# Fitting an antibody to a chorismate mutase domain

A lysine sits amid the helices that form this binding site, with charged residues on one side and a patch of valine and leucine on the other. The target is a chorismate mutase domain-containing protein from Loigolactobacillus, and the binder is an antibody Fv.

Target sequence: MLEAQRQEINQIDTQLTALFERRLAIAKEIASQKYQQQLPLTDVTREHQVIKQQCAQLKDPQLAPYLTDWYRSTMLLTKQYQAHVIQKLQHHSSIK

Starting design: VH: QVQLVQSGAEVKKPGASVKVSCKAFGYFFIFYGIHWVRQAPGQGLEWVGWINPESGETNYAQKFQGRVTMTRDTSISTAYMELSRLRSDDTAVYYCARDYLGFGKPSAAEYWGQGTMVTVSS VL: DIQMTQSPSSVSASVGDRVTIACRASQSIGGNLNWYQQRPGKAPQLLIYAAALLHSGVPSRFSGSGSGTDFTLTINSLQPEDFATYYCQQSYSGRLTFGGGTKLEIK

A model of the two together, with the target as the first chain:
Amino acid sequence: MLEAQRQEINQIDTQLTALFERRLAIAKEIASQKYQQQLPLTDVTREHQVIKQQCAQLKDPQLAPYLTDWYRSTMLLTKQYQAHVIQKLQHHSSIK
Amino acid sequence: QVQLVQSGAEVKKPGASVKVSCKAFGYFFIFYGIHWVRQAPGQGLEWVGWINPESGETNYAQKFQGRVTMTRDTSISTAYMELSRLRSDDTAVYYCARDYLGFGKPSAAEYWGQGTMVTVSS
Amino acid sequence: DIQMTQSPSSVSASVGDRVTIACRASQSIGGNLNWYQQRPGKAPQLLIYAAALLHSGVPSRFSGSGSGTDFTLTINSLQPEDFATYYCQQSYSGRLTFGGGTKLEIK
């Protein structure tokens, strides 16, 4: 009974996975540059600005609380990944 | 800025080997795979293989198994492709290119080197 | 290995035209298809990844679609700089393969 809806969700999830991978690839690049420049990972002002800008693009403004939570979770996971990247860069420099 | 700089053109006789280098700039070399792609004059693109610079793991196109070796030197951020037992139909421009994801398997080629012309003639 | 078949092998078109290029895989590759543009004498450039996602800096007149075995690249309102050769490439298997290319020429 839900076959058509599940098929469309599967197609959406395929695109989300590809975008997630690219987003983290860019995040790795950013973390690498911040490591080289000795800059902190967290930029609270930038994070707030991104959430505000993306919520402003919603066609249905009632989704704003969900998109806000989605970005907060995504940014937390991204920083966890970036910390792993930086840890790997520090270990590689030590082994050199 | 990400940049890949390749070694200069080579002229070889049939039966010889060629080793092309690809030096990476502007990023941490071990984080992104390197593709090798060739293009014979007037022909299309042909994937040769890929290397993970961290582990040294390689994937080669079936047609090149046994003739190609891809290596790297992480201390100088340089990838290498060596093609042995050269034939005249190996005449091509050889490109290196950085993988756009850098996760354990080859994907899209994002940043490309300038290419290295390898000419095989008697 | 997975074979990629592009059609047509060449297209003649005018500035402002809409062009569609097809690419077919010999087996299902899901959405694991990339498109490249190569201008004469230049290295290829990544255009589209994951069948439909535009690479950074690629104009919105380019679009990709498809999944499974059948894929298309569409260029809306051709510009002079779009006359180049276009290649599809599967990234589903660990041994990547390119299509044969489609040369887009000015009419």
């Amino acid at each position: 009974m839900l076959e058509a809806q599940r098929q469309e969700i599967n197609q959406i999830d395929t695109q989300l996975t590809a975008l997630f991978e690219r987003r983290l690839a860019i995040a790795k690049e950013i973390a690498s540059q911040k490591y080289q420049q000795q800059l902190p990972l967290t930029d609270v002002t930038r994070e707030h600005q991104v959430i505000k800008q993306q919520c402003a693009q919603l066609k249905d403004p009632q989704l704003a609380p969900y998109l806000t939570d989605w970005y907060r979770s995504t940014m937390l996971l991204t920083k966890q990944y970036q910390a792993h990247v930086i840890q790997k860069l520090q270990h590689h420099s030590s082994i050199k | 800025q990400v940049q890949l700089v390749q070694s200069g053109a080579e002229v070889k006789k049939p039966g010889a080997s060629v080793k092309v280098s690809c030096k990476a700039f502007g990023y941490f070399f071990i984080f992104y795979g390197i593709h090798w792609v060739r293009q014979a004059p007037g022909q299309g693109l042909e994937w040769v293989g890929w290397i993970n610079p961290e582990s040294g793991e390689t994937n080669y196109a079936q047609k090149f198994q046994g003739r190609v070796t891809m290596t790297r030197d992480t201390s100088i951020s340089t990838a290498y492709m060596e093609l042995s037992r050269l034939r005249s139909d190996d005449t091509a421009v050889y490109y290196c290119a950085r993988d756009y994801l850098g996760f354990g398997k080859p994907s899209a080629a994002e940043y490309w080197g300038q290419g290295t012309m390898v000419t095989v003639s008697s | 290995d997975i074979q990629m078949t592009q059609s047509p092998s060449s297209v003649s078109a005018s500035v402002g035209d809409r062009v569609t290029i097809a690419c077919r895989a010999s087996q299902s590759i899901g959405g694991n298809l990339n498109w490249y543009q190569q201008r004469p004498g230049k290295a290829p450039q990544l255009l589209i990844y994951a069948a439909a996602l535009l690479h950074s800096g690629v104009p919105s007149r380019f679009s990709g679609s498809g999944s499974g075995t059948d894929f298309t690249l569409t260029i809306n309102s051709l510009q002079p700089e779009d006359f180049a050769t276009y290649y599809c490439q599967q990234s589903y298997s660990g041994r990547l393969t390119f299509g044969g290319g489609t040369k887009l020429e000015i009419k």

Every structure and binding effect here is computed, and none is measured. Binder residues are marked heavy or light and numbered sequentially along each chain. Each variant is built from and compared with the template, the best design so far.

## Around target Arg22 and the neighbouring surface

Light Tyr49, a framework residue, rests against target Arg22. If we make light Y49Q, do we lose affinity?

Result: No, predicted affinity is kept, and the template stays. The glutamine finds no lasting contact. Heavy Tyr100 loses its backbone hydrogen bond to target Arg22, while heavy Leu101 gains one to target Lys28, which may compensate.

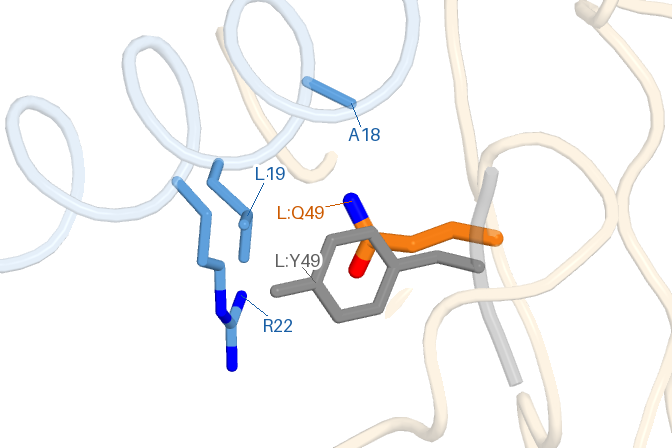
Light Y49Q, with the old side chain gray, the new one orange, and target Ala18, Leu19 and Arg22 blue. Only one of the repeated predictions is pictured each time, with dashes for its possible hydrogen bonds; the text goes by what most predictions agree on, which may be fewer bonds.

Heavy Phe31 contacts target Lys28, Val85, Lys88 and Leu89, with a backbone hydrogen bond to Lys28. Light Leu53 covers target Ala18 and Leu19. Would heavy F31R + light L53F strengthen the binder's grip?

Result: No, the modelled grip weakens. The variant cannot be placed reliably on the target. A charge on the nonpolar patch is a plausible cause, but either substitution could be responsible.

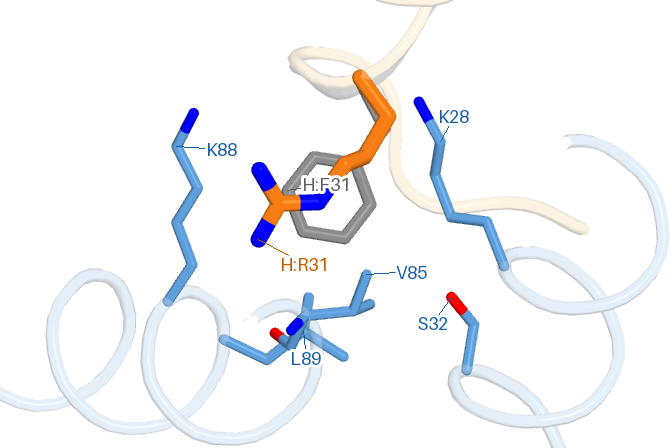
Heavy F31R, overlaid on the template's pose, with target Lys28, Val85, Lys88 and Leu89.

Heavy Glu110 forms a salt bridge with target Arg22. How does heavy E110D fare against the template?

Result: It is predicted to fare about equally and is not adopted. The shorter aspartate hardly reaches that arginine, and heavy Tyr100 loses its backbone hydrogen bond to it, so both links seem dispensable.

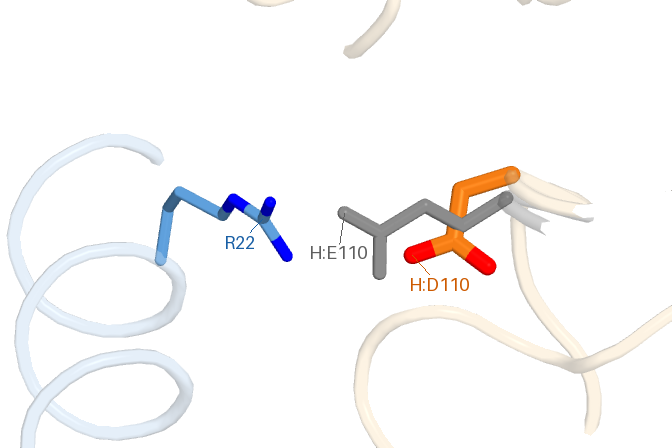
Heavy E110D beside target Arg22.

Heavy Leu101 lies against target Glu21, and light Leu53 against target Ala18 and Leu19. Is heavy L101W + light L53D predicted to bind more strongly?

Result: No, it appears to bind more weakly. No dependable arrangement emerges. Tryptophan may be too bulky, or aspartate too polar for the surface it faces.

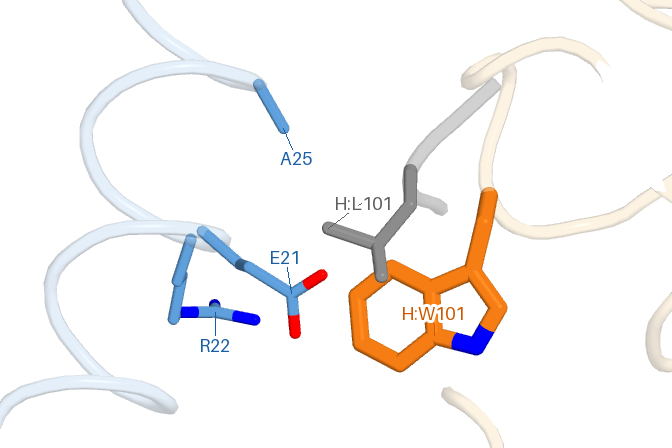
Heavy L101W with target Glu21, Arg22 and Ala25.

Light L53R changes only the leucine over target Ala18 and Leu19. If this variant were made, would it lose grip?

Result: Yes, its grip is expected to loosen. Its placement is too uncertain to read contacts from. Variants with phenylalanine, aspartate and arginine here all fall behind, suggesting that leucine suits this small nonpolar patch, though only arginine is tested alone.

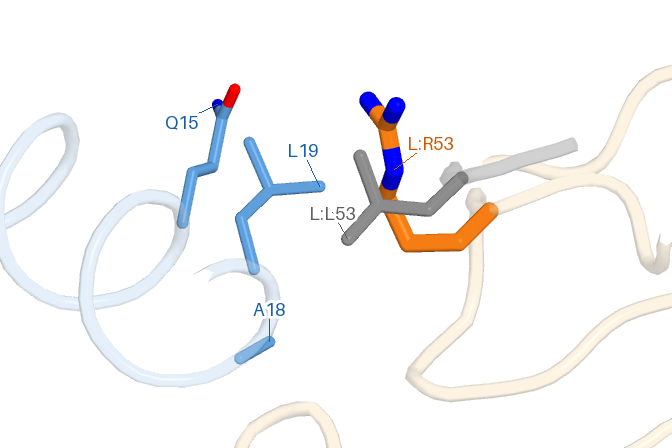
Light L53R with target Gln15, Ala18 and Leu19.

## Heavy CDR-H1 and the middle of the site

Heavy Arg98, in CDR-H3, makes a salt bridge with target Glu29. Is heavy R98Q likely to harm binding?

Result: No, it is predicted to be neutral, and the template keeps arginine. Glutamine makes no stable contact, while heavy Phe103 settles against target Lys28. The bridge appears unnecessary in this setting.

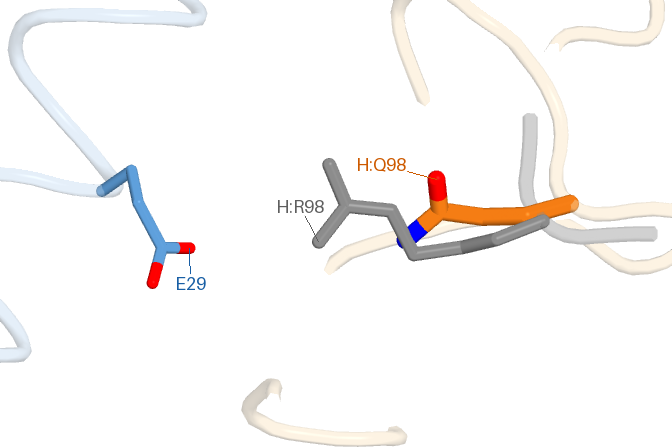
Heavy R98Q beside target Glu29.

Heavy Phe31 sits among target Lys28, Val85, Lys88 and Leu89, while heavy Tyr100 leans on target Arg22. If we make heavy F31M + Y100N, do we lose affinity?

Result: No, computed affinity holds, and the template is unchanged. Methionine trades target Lys88 for Ser32, asparagine gives up the tyrosine's packing, and both keep their backbone hydrogen bonds. Heavy Arg98 loses its salt bridge, but heavy Phe103 reaches target Lys28 and Lys88, so gains may offset losses.

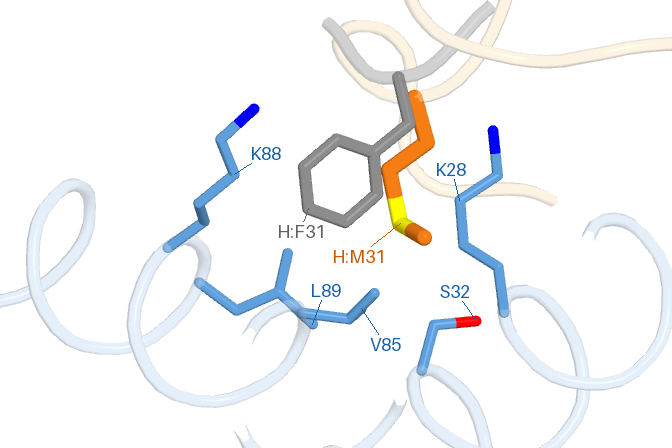
Heavy F31M with target Lys28, Ser32, Val85, Lys88 and Leu89.

Heavy Phe28 touches target Ser32, Gln36 and Leu89. Heavy Tyr32 rests on target Lys28 and hydrogen-bonds to target Glu29. Would heavy F28Y + Y32F strengthen the grip?

Result: Yes, it strengthens predicted binding, and both substitutions enter the template. Heavy Tyr28 retains target Ser32 and Leu89, heavy Phe32 lies against target Glu29, and heavy Phe103 gains target Lys88. One ring gains a hydroxyl and the other loses one, which may seat the loop better, but neither can take sole credit.

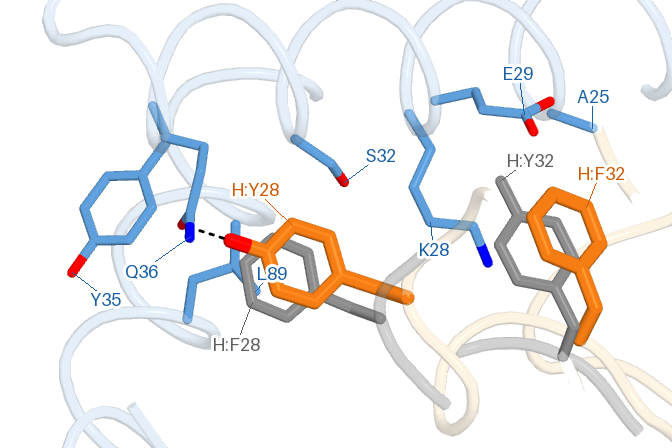
Heavy F28Y + Y32F with target Lys28, Glu29, Ser32, Tyr35, Gln36 and Leu89.

Heavy Phe31 now contacts target Lys28, Val85 and Leu89. How does heavy L substitution at this position, F31L, compare with the template?

Result: It fares better in the prediction and is carried forward. Leucine keeps those contacts and the backbone hydrogen bond. Heavy Tyr28 reaches target Tyr35, heavy Glu54 presses on target Lys88, and heavy Leu101 gains a backbone hydrogen bond to target Lys28. A like-charge encounter between heavy Arg98 and target Arg22 disappears. The compact, branched side chain may let its neighbours settle closer.

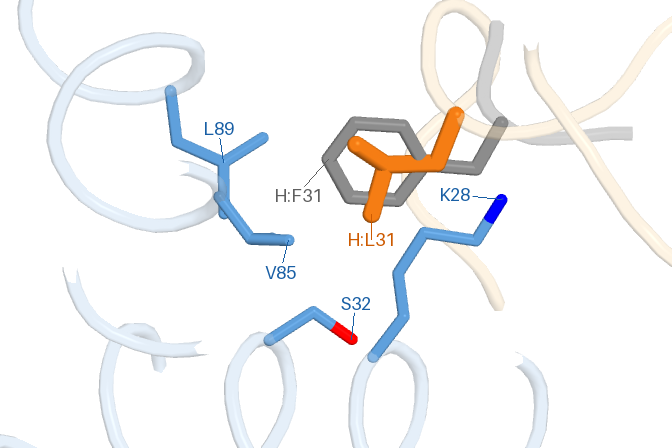
Heavy F31L with target Lys28, Ser32, Val85 and Leu89.

## The flanks of the site and its glutamates

Heavy Leu101 touches target Glu21 and has a backbone hydrogen bond to target Lys28, while light Leu53 covers target Leu19. Is heavy L101R + light L53A predicted to bind more strongly?

Result: No, it appears to bind far more weakly. Arginine stays against target Glu21 and adds a salt bridge, while alanine only grazes target Leu19. Losing the nonpolar side chains and the backbone bond probably outweighs the charge pair, though each substitution's share is unknown.

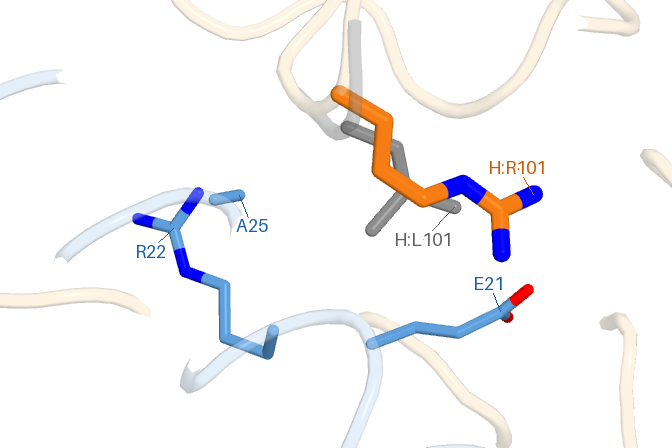
Heavy L101R with target Glu21, Arg22 and Ala25.

Heavy Ile30 nestles against target Leu89 and His92. If heavy I30D were made, would it lose grip?

Result: Yes, its modelled grip loosens. Aspartate merely brushes target His92, and heavy Glu54 stops packing against target Lys88. A short, charged side chain is probably poor cover for the target's leucine.

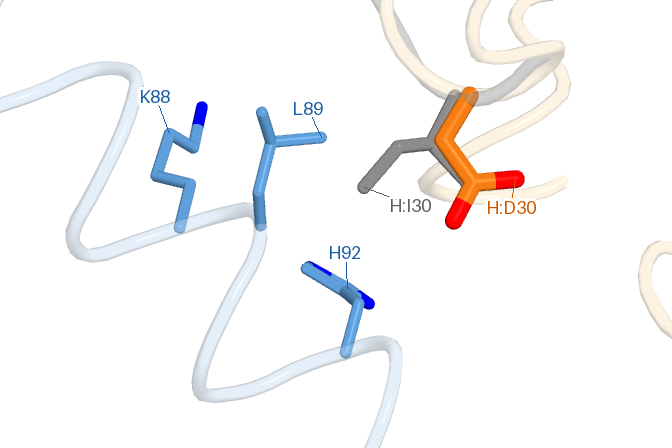
Heavy I30D with target Lys88, Leu89 and His92.

Heavy Tyr27 makes only faint contact with target Glu29. Is heavy Y27K likely to harm binding?

Result: Yes, it is predicted to be harmful. Lysine skims target Gln36, heavy Tyr28 loses target Tyr35, and heavy Ser75 meets target Lys96. Direct contacts explain little, so the original ring may help by shaping the loop.

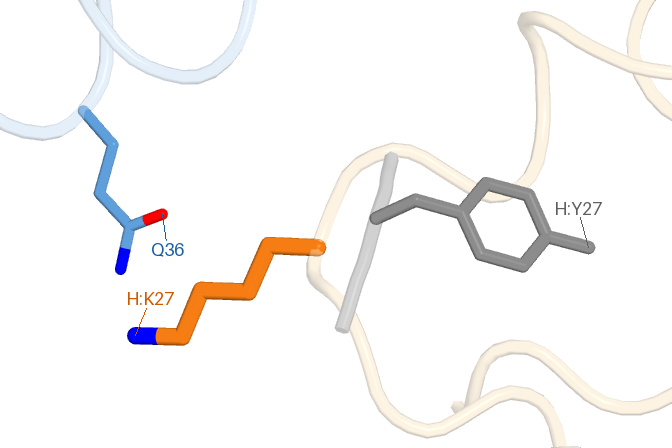
Heavy Y27K near target Gln36, with the template overlaid on the variant's pose.

Heavy L101K replaces just the leucine that touches target Glu21 and bonds to target Lys28. If we make it, do we lose affinity?

Result: Yes, predicted affinity falls. Like arginine, lysine lies against target Glu21 and forms a salt bridge, while the backbone hydrogen bond disappears. An exposed charge pair competes with water and may not repay that loss.

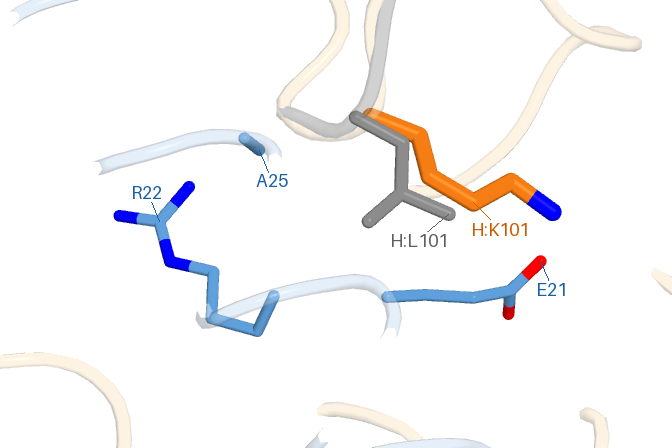
Heavy L101K with target Glu21, Arg22 and Ala25.

Heavy Arg98 still pairs with target Glu29. Would heavy R98K strengthen the grip?

Result: No, the computed grip weakens. The salt bridge survives, but heavy Glu110 now lies near target Glu29. Since glutamine is tolerated without a bridge in the starting design, repulsion between these acids is a likelier cause than a poorer bridge.

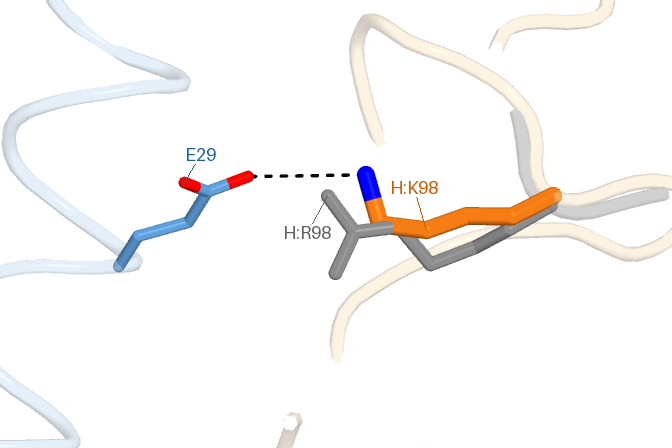
Heavy R98K beside target Glu29.

## Around target Lys88 and His92

Heavy Tyr27 grazes target Glu29, and heavy Ile30 rests on target Leu89 and His92. How does heavy Y27D + I30Y fare against the template?

Result: It is predicted to fare worse. The new tyrosine keeps the isoleucine's partners, aspartate scarcely reaches target Gln36, and heavy Leu31 loses target Val85. As with heavy Y27K, removing the ring may disturb the loop, though extra bulk at heavy position 30 could also contribute.

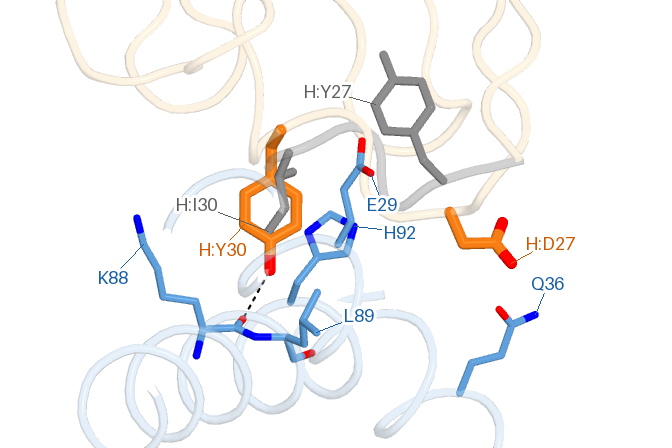
Heavy Y27D + I30Y with target Glu29, Gln36, Lys88, Leu89 and His92.

Heavy Phe103 lies against target Lys28, Tyr81 and Lys88. Is heavy F103I predicted to bind more strongly?

Result: Yes, it appears to bind more strongly and becomes the template. Isoleucine makes only glancing contact with target Lys88, so the contacts do not explain the gain.

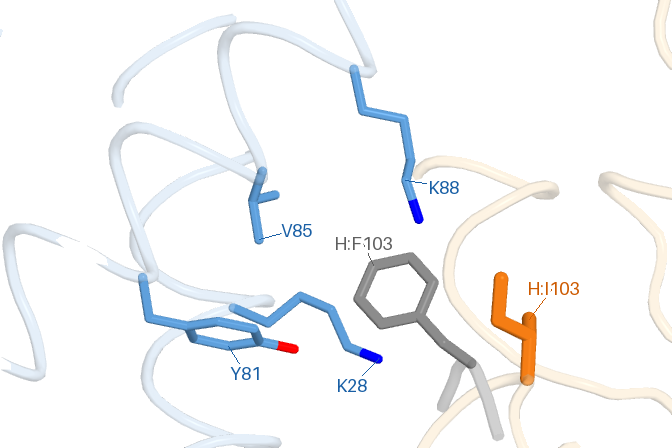
Heavy F103I with target Lys28, Tyr81, Val85 and Lys88.

Heavy Glu54 rests against target Lys88 and forms a salt bridge with it. If heavy E54W were made, would it lose grip?

Result: Yes, its grip is expected to loosen greatly. Tryptophan touches target Lys88 and His92 but cannot pair charges, and heavy Ile30 loses contact with that lysine. Both the missing charge and the added bulk may matter.

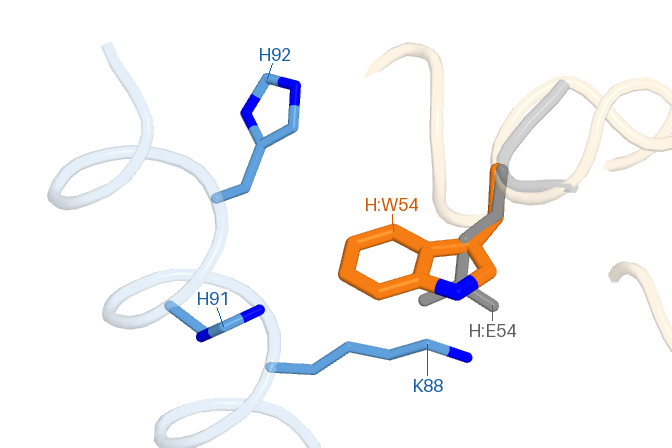
Heavy E54W with target Lys88, His91 and His92.

## The interface as a whole

The best design carries heavy F28Y + F31L + Y32F + F103I. It is predicted to bind far better than the start, with moderate confidence in its modelled interface.

Final sequence: VH: QVQLVQSGAEVKKPGASVKVSCKAFGYYFILFGIHWVRQAPGQGLEWVGWINPESGETNYAQKFQGRVTMTRDTSISTAYMELSRLRSDDTAVYYCARDYLGIGKPSAAEYWGQGTMVTVSS VL: DIQMTQSPSSVSASVGDRVTIACRASQSIGGNLNWYQQRPGKAPQLLIYAAALLHSGVPSRFSGSGSGTDFTLTINSLQPEDFATYYCQQSYSGRLTFGGGTKLEIK

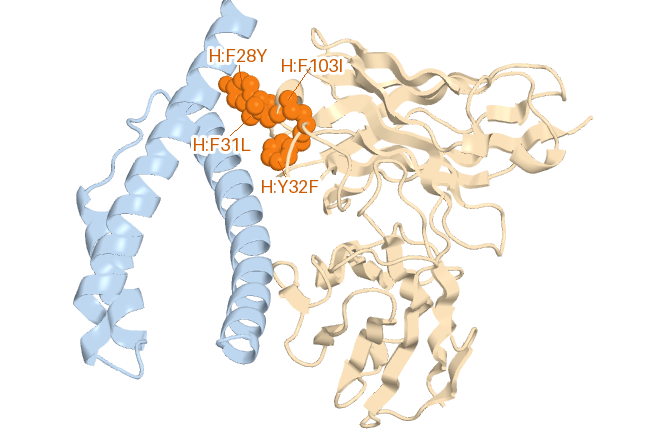
The whole final complex, with the target pale blue, the binder pale orange, and side chains that differ from the start as orange spheres.

The predictions favor a largely nonpolar heavy CDR-H1 spread from target Lys28, Ser32 and Tyr35 across to target Val85, Leu89 and His92. They prefer leucine at heavy position 31, isoleucine over aspartate at heavy 30, and heavy Tyr28 with Phe32 as a pair. Heavy Tyr27 is worth keeping despite its slight contact, and isoleucine outranks phenylalanine at heavy 103.

Elsewhere they favor heavy Leu101 against target Glu21, light Leu53 on target Leu19, and heavy Glu54 opposite target Lys88. The side-chain contacts of light Tyr49, heavy Tyr100 and heavy Glu110 with target Arg22 look more forgiving, at least in the starting design. So does the salt bridge of heavy Arg98, although lysine there does worse in a later template.

The predictions argue against lysine at heavy 27 or 101, aspartate at heavy 30, arginine at light 53 and tryptophan at heavy 54. Overall, they favor well-fitted, medium-sized nonpolar side chains over added charge, even where that charge makes a new salt bridge.